# Substitutions in a minibinder against a DUF1367 family protein

The target was a DUF1367 family protein from a viral metagenome, or possibly one domain of it.

Target sequence: MTHVLLIKTPGAWANGDPETVDFHSKIKLGESIHADFKRMRNAAFHRKLFSLLTIGFEYWEPPDLTTKWGKPEKNFKRFRKDVTILAGYYHNVFRLDGTFRIEADSISFGNMEQCVFDKLYQDVLTVLLKKIPMMSKIGADEIDKLTDKFLEFA

Starting binder sequence: GLSPEERLKELKRLFKIYYSKLDKAAEAFEKKGDEDAQDMLNHIMGLAGQEPEKFVEFFGSVDLDALKNMSYEELEALTKEFQAFIKSN

Structure prediction before any mutation:
Amino acid sequence: MTHVLLIKTPGAWANGDPETVDFHSKIKLGESIHADFKRMRNAAFHRKLFSLLTIGFEYWEPPDLTTKWGKPEKNFKRFRKDVTILAGYYHNVFRLDGTFRIEADSISFGNMEQCVFDKLYQDVLTVLLKKIPMMSKIGADEIDKLTDKFLEFA
Amino acid sequence: GLSPEERLKELKRLFKIYYSKLDKAAEAFEKKGDEDAQDMLNHIMGLAGQEPEKFVEFFGSVDLDALKNMSYEELEALTKEFQAFIKSN
Repeated sequence: MTHVLLIKTPGAWANGDPETVDFHSKIKLGESIHADFKRMRNAAFHRKLFSLLTIGFEYWEPPDLTTKWGKPEKNFKRFRKDVTILAGYYHNVFRLDGTFRIEADSISFGNMEQCVFDKLYQDVLTVLLKKIPMMSKIGADEIDKLTDKFLEFA
Repeated sequence: GLSPEERLKELKRLFKIYYSKLDKAAEAFEKKGDEDAQDMLNHIMGLAGQEPEKFVEFFGSVDLDALKNMSYEELEALTKEFQAFIKSN
């Protein structure tokens, strides 16, 4: 499989690097090719956001509650979704009976610009600081240092 | 034995390899639309950032290429085992 880099322009895809220019020059005018397109995934944004969520999850102490079916356990996927909803990243979904539920948005890092990521990160951090007392005690600056430290292993 | 500098270099090398395989598995689940499996792997990767030495030690014996084919229940069990390993060491 040939890997090429394309840049979207009005009405066309432009060659994004010298290897792509070379590939393009080998395709005859009028020749048809099949291509599979894949967005570039921003791994640094992904690492930083989920490091933050994991810190929050570990410091989160749910209430001491025992039900008829036992004590509930904390669950990371539910925590991530709850925090995402509280940060304002959600949509409504109808049920068959006409009621609705709130669902957390899926987060795509493929097209995310730095300023969009910075806002998402700060919105999540704000929720965690409000909801988790130990994170408020540590403070935003120290939490940012912890999440940035993780990026050094990349 | 190895110097502290040599140990750190080896830790970073293995961390990058193992983390990359988890990230690829998470991407495979994302493509399938399996957000729950994706979140389990994302949680493991978040824990790896906090405990990089324990991450490398624990996942050194795991078939990382098989992660993308694991069920949600298997991923959940793996996550719980890793969390227990972190706490006991």

All structures and outcomes reported here were computational predictions, and none was measured in a laboratory.

## 1. Candidate G46Y

G46Y, in binder helix 2, reduced predicted binding relative to the starting design, which remained the parent sequence. The glycine had only grazed target F50, S51 and T54, and with tyrosine in its place the binder could not be positioned reliably. The helix may have approached the target too closely here to admit an aromatic ring.

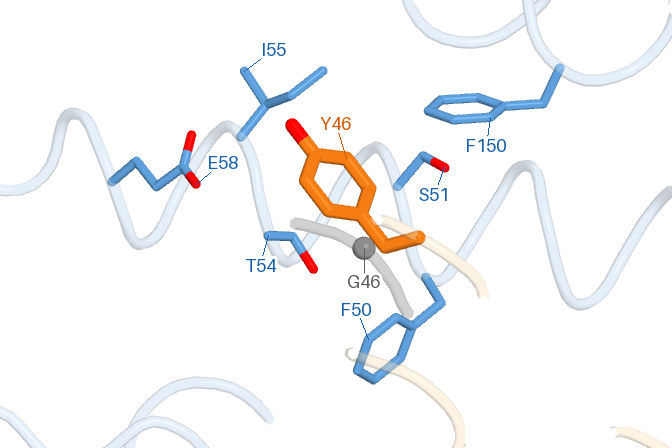
G46Y, with the old residue in gray, the new side chain in orange and target residues, including F50, S51 and T54, in blue. Here and below, any dashes link polar atoms that lie close in one sampled model; the description keeps to bonds found in a majority of the models.

## 2. Candidate E35V

The helix 2 substitution E35V scored below the parent sequence and was dropped. Binder E35 had formed a salt bridge with target R80, and the valine candidate gave no dependable model of the complex. A short, nonpolar side chain cannot balance an arginine's charge, which probably contributed to the loss.

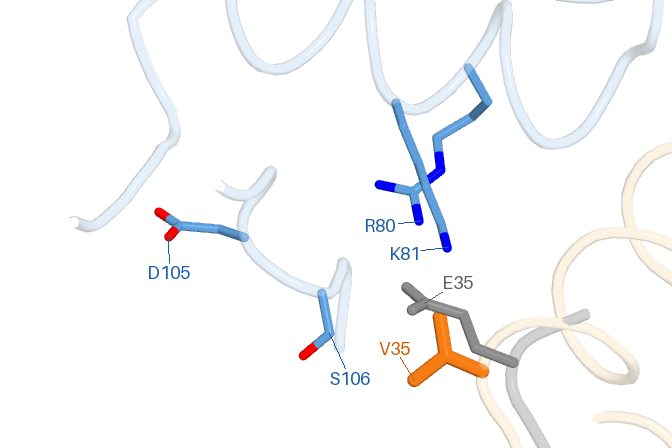
E35V beside target R80, K81, D105 and S106.

## 3. Candidate D39L

D39L, a turn further along helix 2, caused a large predicted loss and was not retained. The aspartate had rested against target K77 and paired with target R80. The leucine candidate had no well-defined binding position, but the result suggested that this basic patch preferred a carboxylate to a hydrocarbon of similar shape.

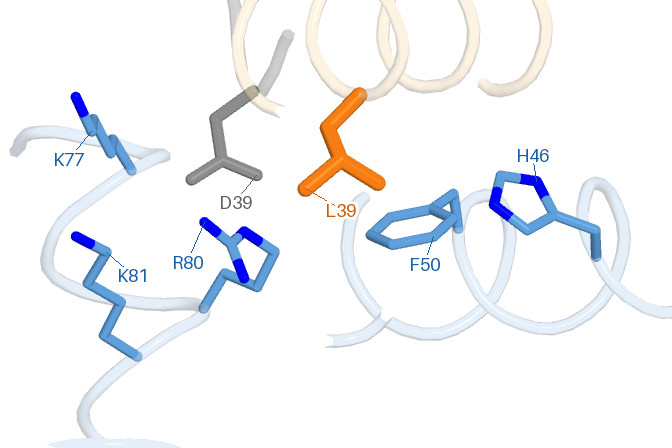
D39L among target H46, F50, K77, R80 and K81.

## 4. Candidate G46E

With G46E, predicted binding was greatly reduced, and the parent sequence stood. Glutamate put both bulk and charge where glycine had skimmed target F50, S51 and T54, and the modelled complex became uncertain. Crowding could account for both substitutions here, while the cost of burying a charge might explain why glutamate fared worse than the larger tyrosine.

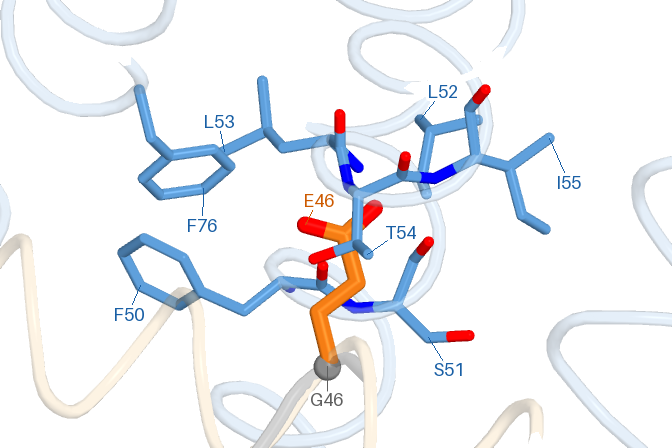
G46E superimposed on the parent's pose, near target F50, S51, T54 and F76.

## 5. Candidate F15Y

F15Y, in binder helix 1, improved predicted binding, and this candidate became the parent sequence. Phenylalanine had packed against target F150 and F153, whereas tyrosine lay against F153 and the terminal A154. Target F150 also lost its contact with binder Y19 and gained one with binder Q50.

Tyrosine preserved the aromatic packing while adding a hydroxyl that may have suited the end of the target chain. The contacts did not show which part of this rearrangement produced the gain.

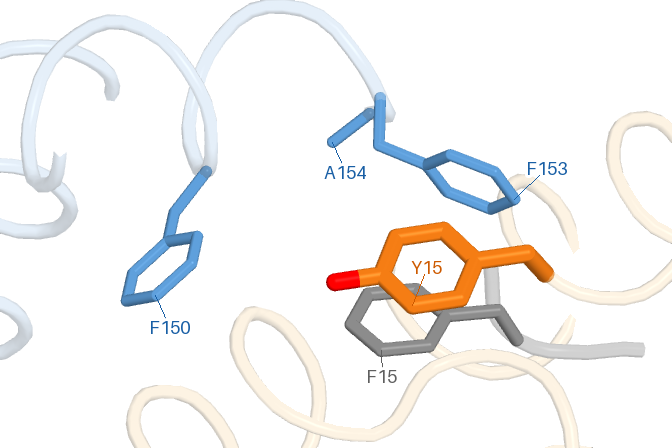
F15Y with target F150, F153 and A154.

## 6. Candidate H43F

Added to the F15Y parent sequence, H43F scored far below it and was discarded. The histidine, in binder helix 2, had nestled against target T54, F57 and F76, but no reliable arrangement emerged for the phenylalanine candidate. Despite its aromatic neighbors, the site appeared to favor the smaller size or polar nitrogens of the imidazole ring.

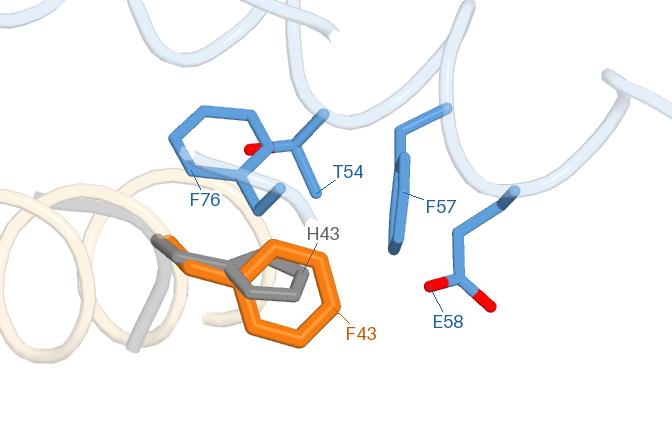
H43F next to target T54, F57, E58 and F76.

## 7. Candidate N42F

At the adjacent position, N42F produced a large predicted gain and was carried forward with F15Y. The parent's asparagine had packed only against target F50, while phenylalanine reached R41, H46 and R47 as well. The ring probably filled out a surface formed by aromatic side chains and the aliphatic stems of the arginines.

Elsewhere, binder E30 gained contact with target M40 and a hydrogen bond to the backbone of target R41, and the backbone of binder K31 bonded to target H3. Binder D39 and H43 lost their packing against target K77 and F57, respectively.

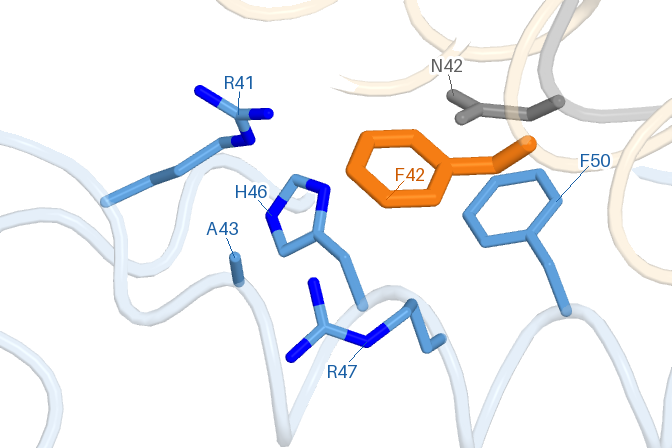
N42F amid target R41, A43, H46, R47 and F50.

## 8. Candidate H43N

H43N sharply reduced predicted binding, leaving F15Y/N42F as the parent sequence. In that parent, binder H43 formed a hydrogen bond with target T54 and packed against T54 and F76. Asparagine kept the bond and the F76 contact but lost the packing against T54, suggesting that hydrogen bonding alone could not replace the ring.

Binder Q38 and D39 picked up contacts with target H46, while packing was lost between binder K31 and target H3 and V4, and between binder E35 and target S106.

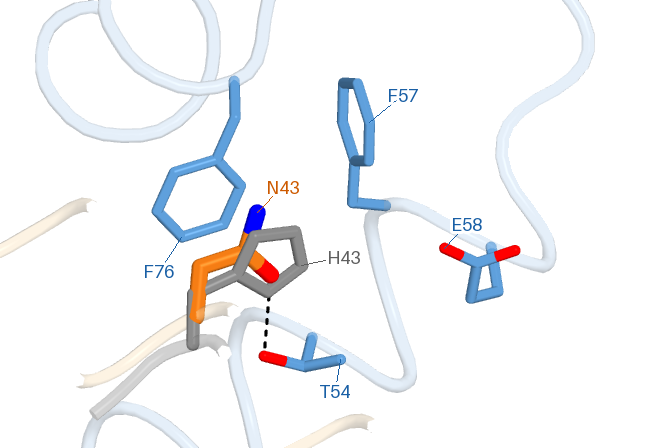
H43N with target T54, F57, E58 and F76.

## 9. Candidate K16Q

Predicted binding was essentially unchanged by K16Q in helix 1, so the parent sequence kept its lysine. That side chain had leaned on target A154, whereas glutamine merely brushed F153 and A154. Neither the positive charge nor this peripheral contact seemed to contribute much.

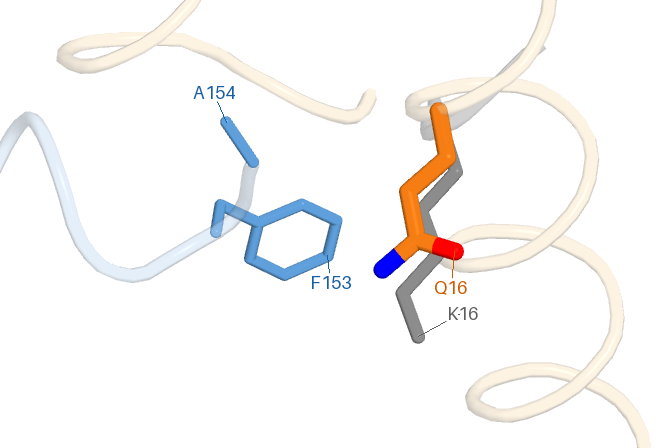
K16Q near target F153 and A154.

## 10. Candidate Y19D

Y19D, also in helix 1, scored above the parent sequence, making F15Y/Y19D/N42F the new parent. Tyrosine had packed against target R47, and aspartate converted that contact into a salt bridge. Along the same helix, binder D23 gained a salt bridge with target R41, and binder E27 came to rest against that arginine.

Binder E30 lost its contacts with target M40 and the R41 backbone, and binder K31 no longer packed against target V4. Better charge matching with the arginines plausibly outweighed those losses.

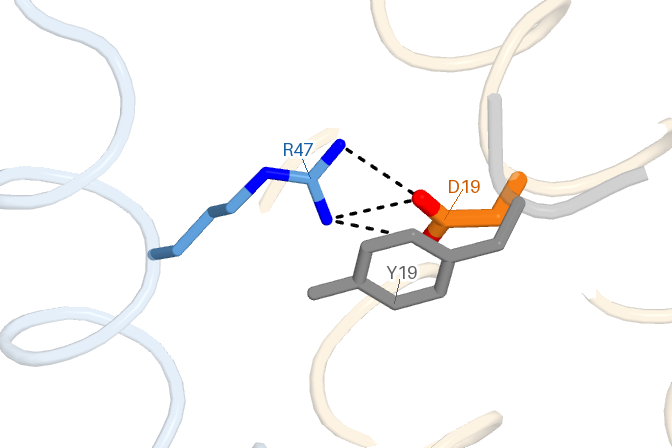
Y19D beside target R47.

## 11. Candidate Q83M

A predicted loss followed Q83M in binder helix 5, and the substitution was set aside. Glutamine had scarcely reached target F57, while methionine packed against it. However, the salt bridge from binder E30 to target R41 disappeared, as did the packing of binder E35 and F42 against target S108 and A43, respectively. The added hydrophobic contact may have come at the expense of fit elsewhere.

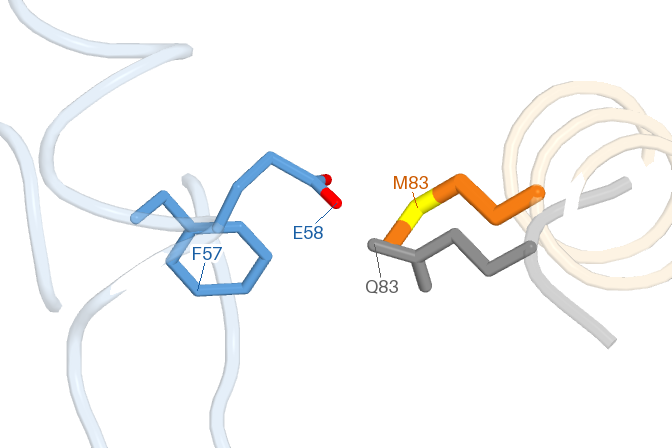
Q83M alongside target F57 and E58.

## 12. Candidate E35Y

The E35Y candidate scored far below the parent sequence and was rejected. By this stage, binder E35 paired with target R80, packed against S106 and S108, and formed hydrogen bonds with S106 and the backbone of I107 and S108. Tyrosine gave up this whole network and lay against target R41 instead.

Binder Y15 and F42 also lost contact with target A154 and A43, respectively, although binder Q83 gained a hydrogen bond to target E58. Together with E35V, this pointed to a need for a carboxylate, which can both pair with arginine and accept hydrogen bonds.

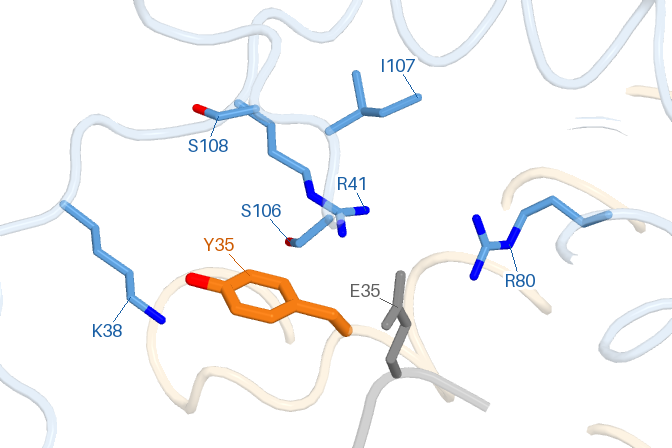
E35Y with target R41, R80, S106, I107 and S108.

## 13. Candidate H43V

H43V led to a large predicted loss, and histidine was retained. Valine still touched target F76 but neither packed against T54 nor could bond with its hydroxyl, which probably made it a poor replacement.

New contacts appeared, including a salt bridge from binder K87 to target E58. Others vanished, namely those of binder Y15 with target A154, binder E27 with target R41, and binder E35 with the backbone of target S108.

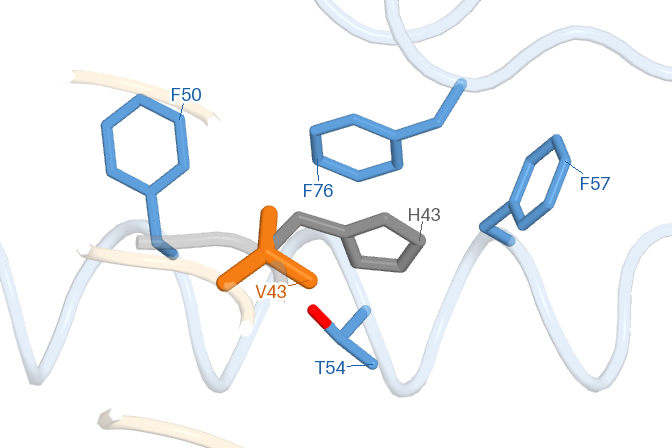
H43V among target F50, T54, F57 and F76.

## 14. Candidate H43S

Predicted binding was strongly reduced by H43S, which was not carried forward. Serine kept the contact with target F76 but, despite its hydroxyl, lost the hydrogen bond and packing with T54. It was probably too short to span the site as histidine had.

Among other changes, binder M45 gained contact with target R47, as it had with valine, while binder Y15, E27 and F42 lost their packing against target A154, R41 and A43, respectively.

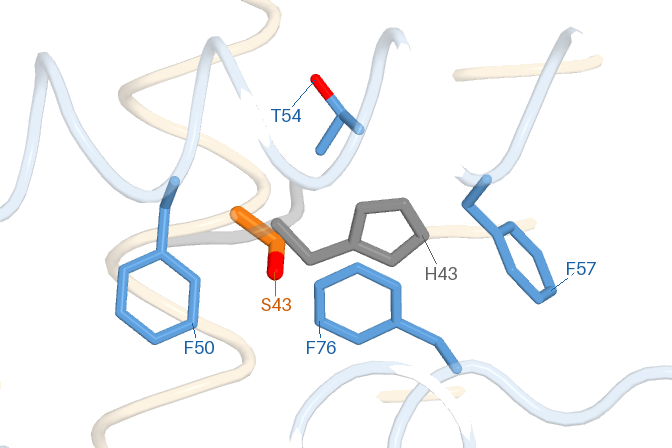
H43S near target F50, T54, F57 and F76.

## 15. Candidate F42L

F42L scored below the parent sequence, so phenylalanine stayed. Leucine preserved the packing against target H46, R47 and F50 but did not reach A43. Binder E30 and K31 gained contacts, including a salt bridge from K31 to target D17, while binder E27 and E35 lost packing against target R41 and S108, respectively. A broad, flat ring seemed to cover this surface better than a smaller aliphatic group.

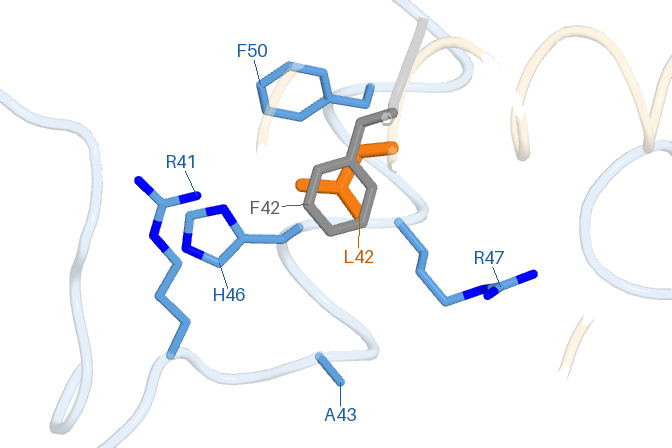
F42L with target R41, A43, H46, R47 and F50.

## 16. Candidate D39K

The charge reversal D39K brought a large predicted loss and was dropped. In the parent sequence, binder D39 lay against target F50 and formed a salt bridge with R80. The lysine candidate could not be placed with any certainty. Repulsion from target R80 and K81 may have contributed, but neutral leucine had also fared badly, so loss of the carboxylate was the simpler shared explanation.

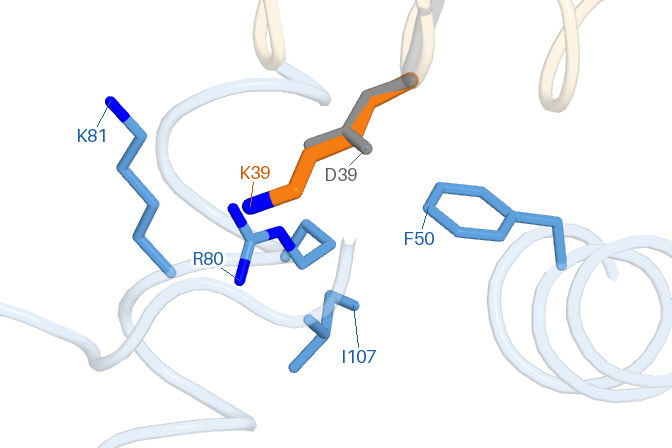
D39K overlaid on the parent's pose, with target F50, R80, K81 and I107.

## 17. Candidate D36Q

D36Q, in helix 2, greatly reduced predicted binding and was not adopted. Aspartate had formed salt bridges with target K77 and K81, whereas glutamine retained only the packing against K77. The binder shifted on the target, with its E35 pairing with target K77 and losing the hydrogen bond to target S106. Binder Y15 and E27 also parted from target A154 and R41, respectively. The charge on binder D36 therefore appeared to help hold helix 2 in register.

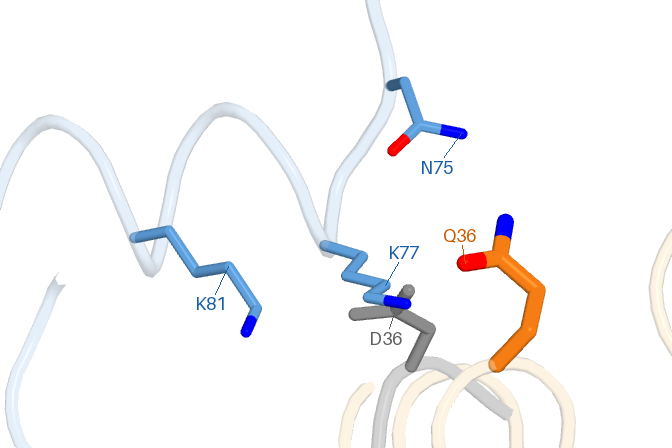
D36Q beside target N75, K77 and K81.

## Final design and interface preferences

The best candidate was F15Y/Y19D/N42F, which scored far above the starting design and had a confidently predicted interface.

Final binder sequence: GLSPEERLKELKRLYKIYDSKLDKAAEAFEKKGDEDAQDMLFHIMGLAGQEPEKFVEFFGSVDLDALKNMSYEELEALTKEFQAFIKSN

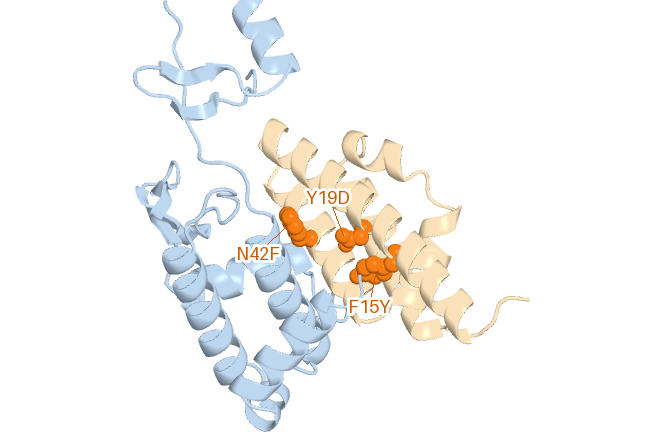
The final complex, with the target in pale blue, the binder in pale orange and the side chains changed by F15Y/Y19D/N42F as orange spheres.

The predictions favored acidic side chains opposite the target's basic patches. Binder E35, D36 and D39 engaged the patch formed by target K77, R80 and K81, with E35 also bonding to the S106–S108 loop, and every tested removal of these charges was unfavorable. On helix 1, binder D19, D23 and E30 complemented target R41 and R47, although only position 19 was tested directly.

Between these patches, the models preferred phenylalanine at binder position 42, against target A43, H46, R47 and F50. At binder position 43 they preferred histidine, the only residue tried that both packed against and hydrogen-bonded to target T54. At the target's C-terminus, tyrosine was favored over phenylalanine at binder position 15, where it joined binder L8, L11, K12 and P52 around target F153.

The predictions argued against neutralizing or reversing the helix 2 acids, replacing binder H43, or putting a bulky or charged side chain in place of binder G46. They also disfavored methionine at binder position 83, where an extra hydrophobic contact came with losses across the established interface.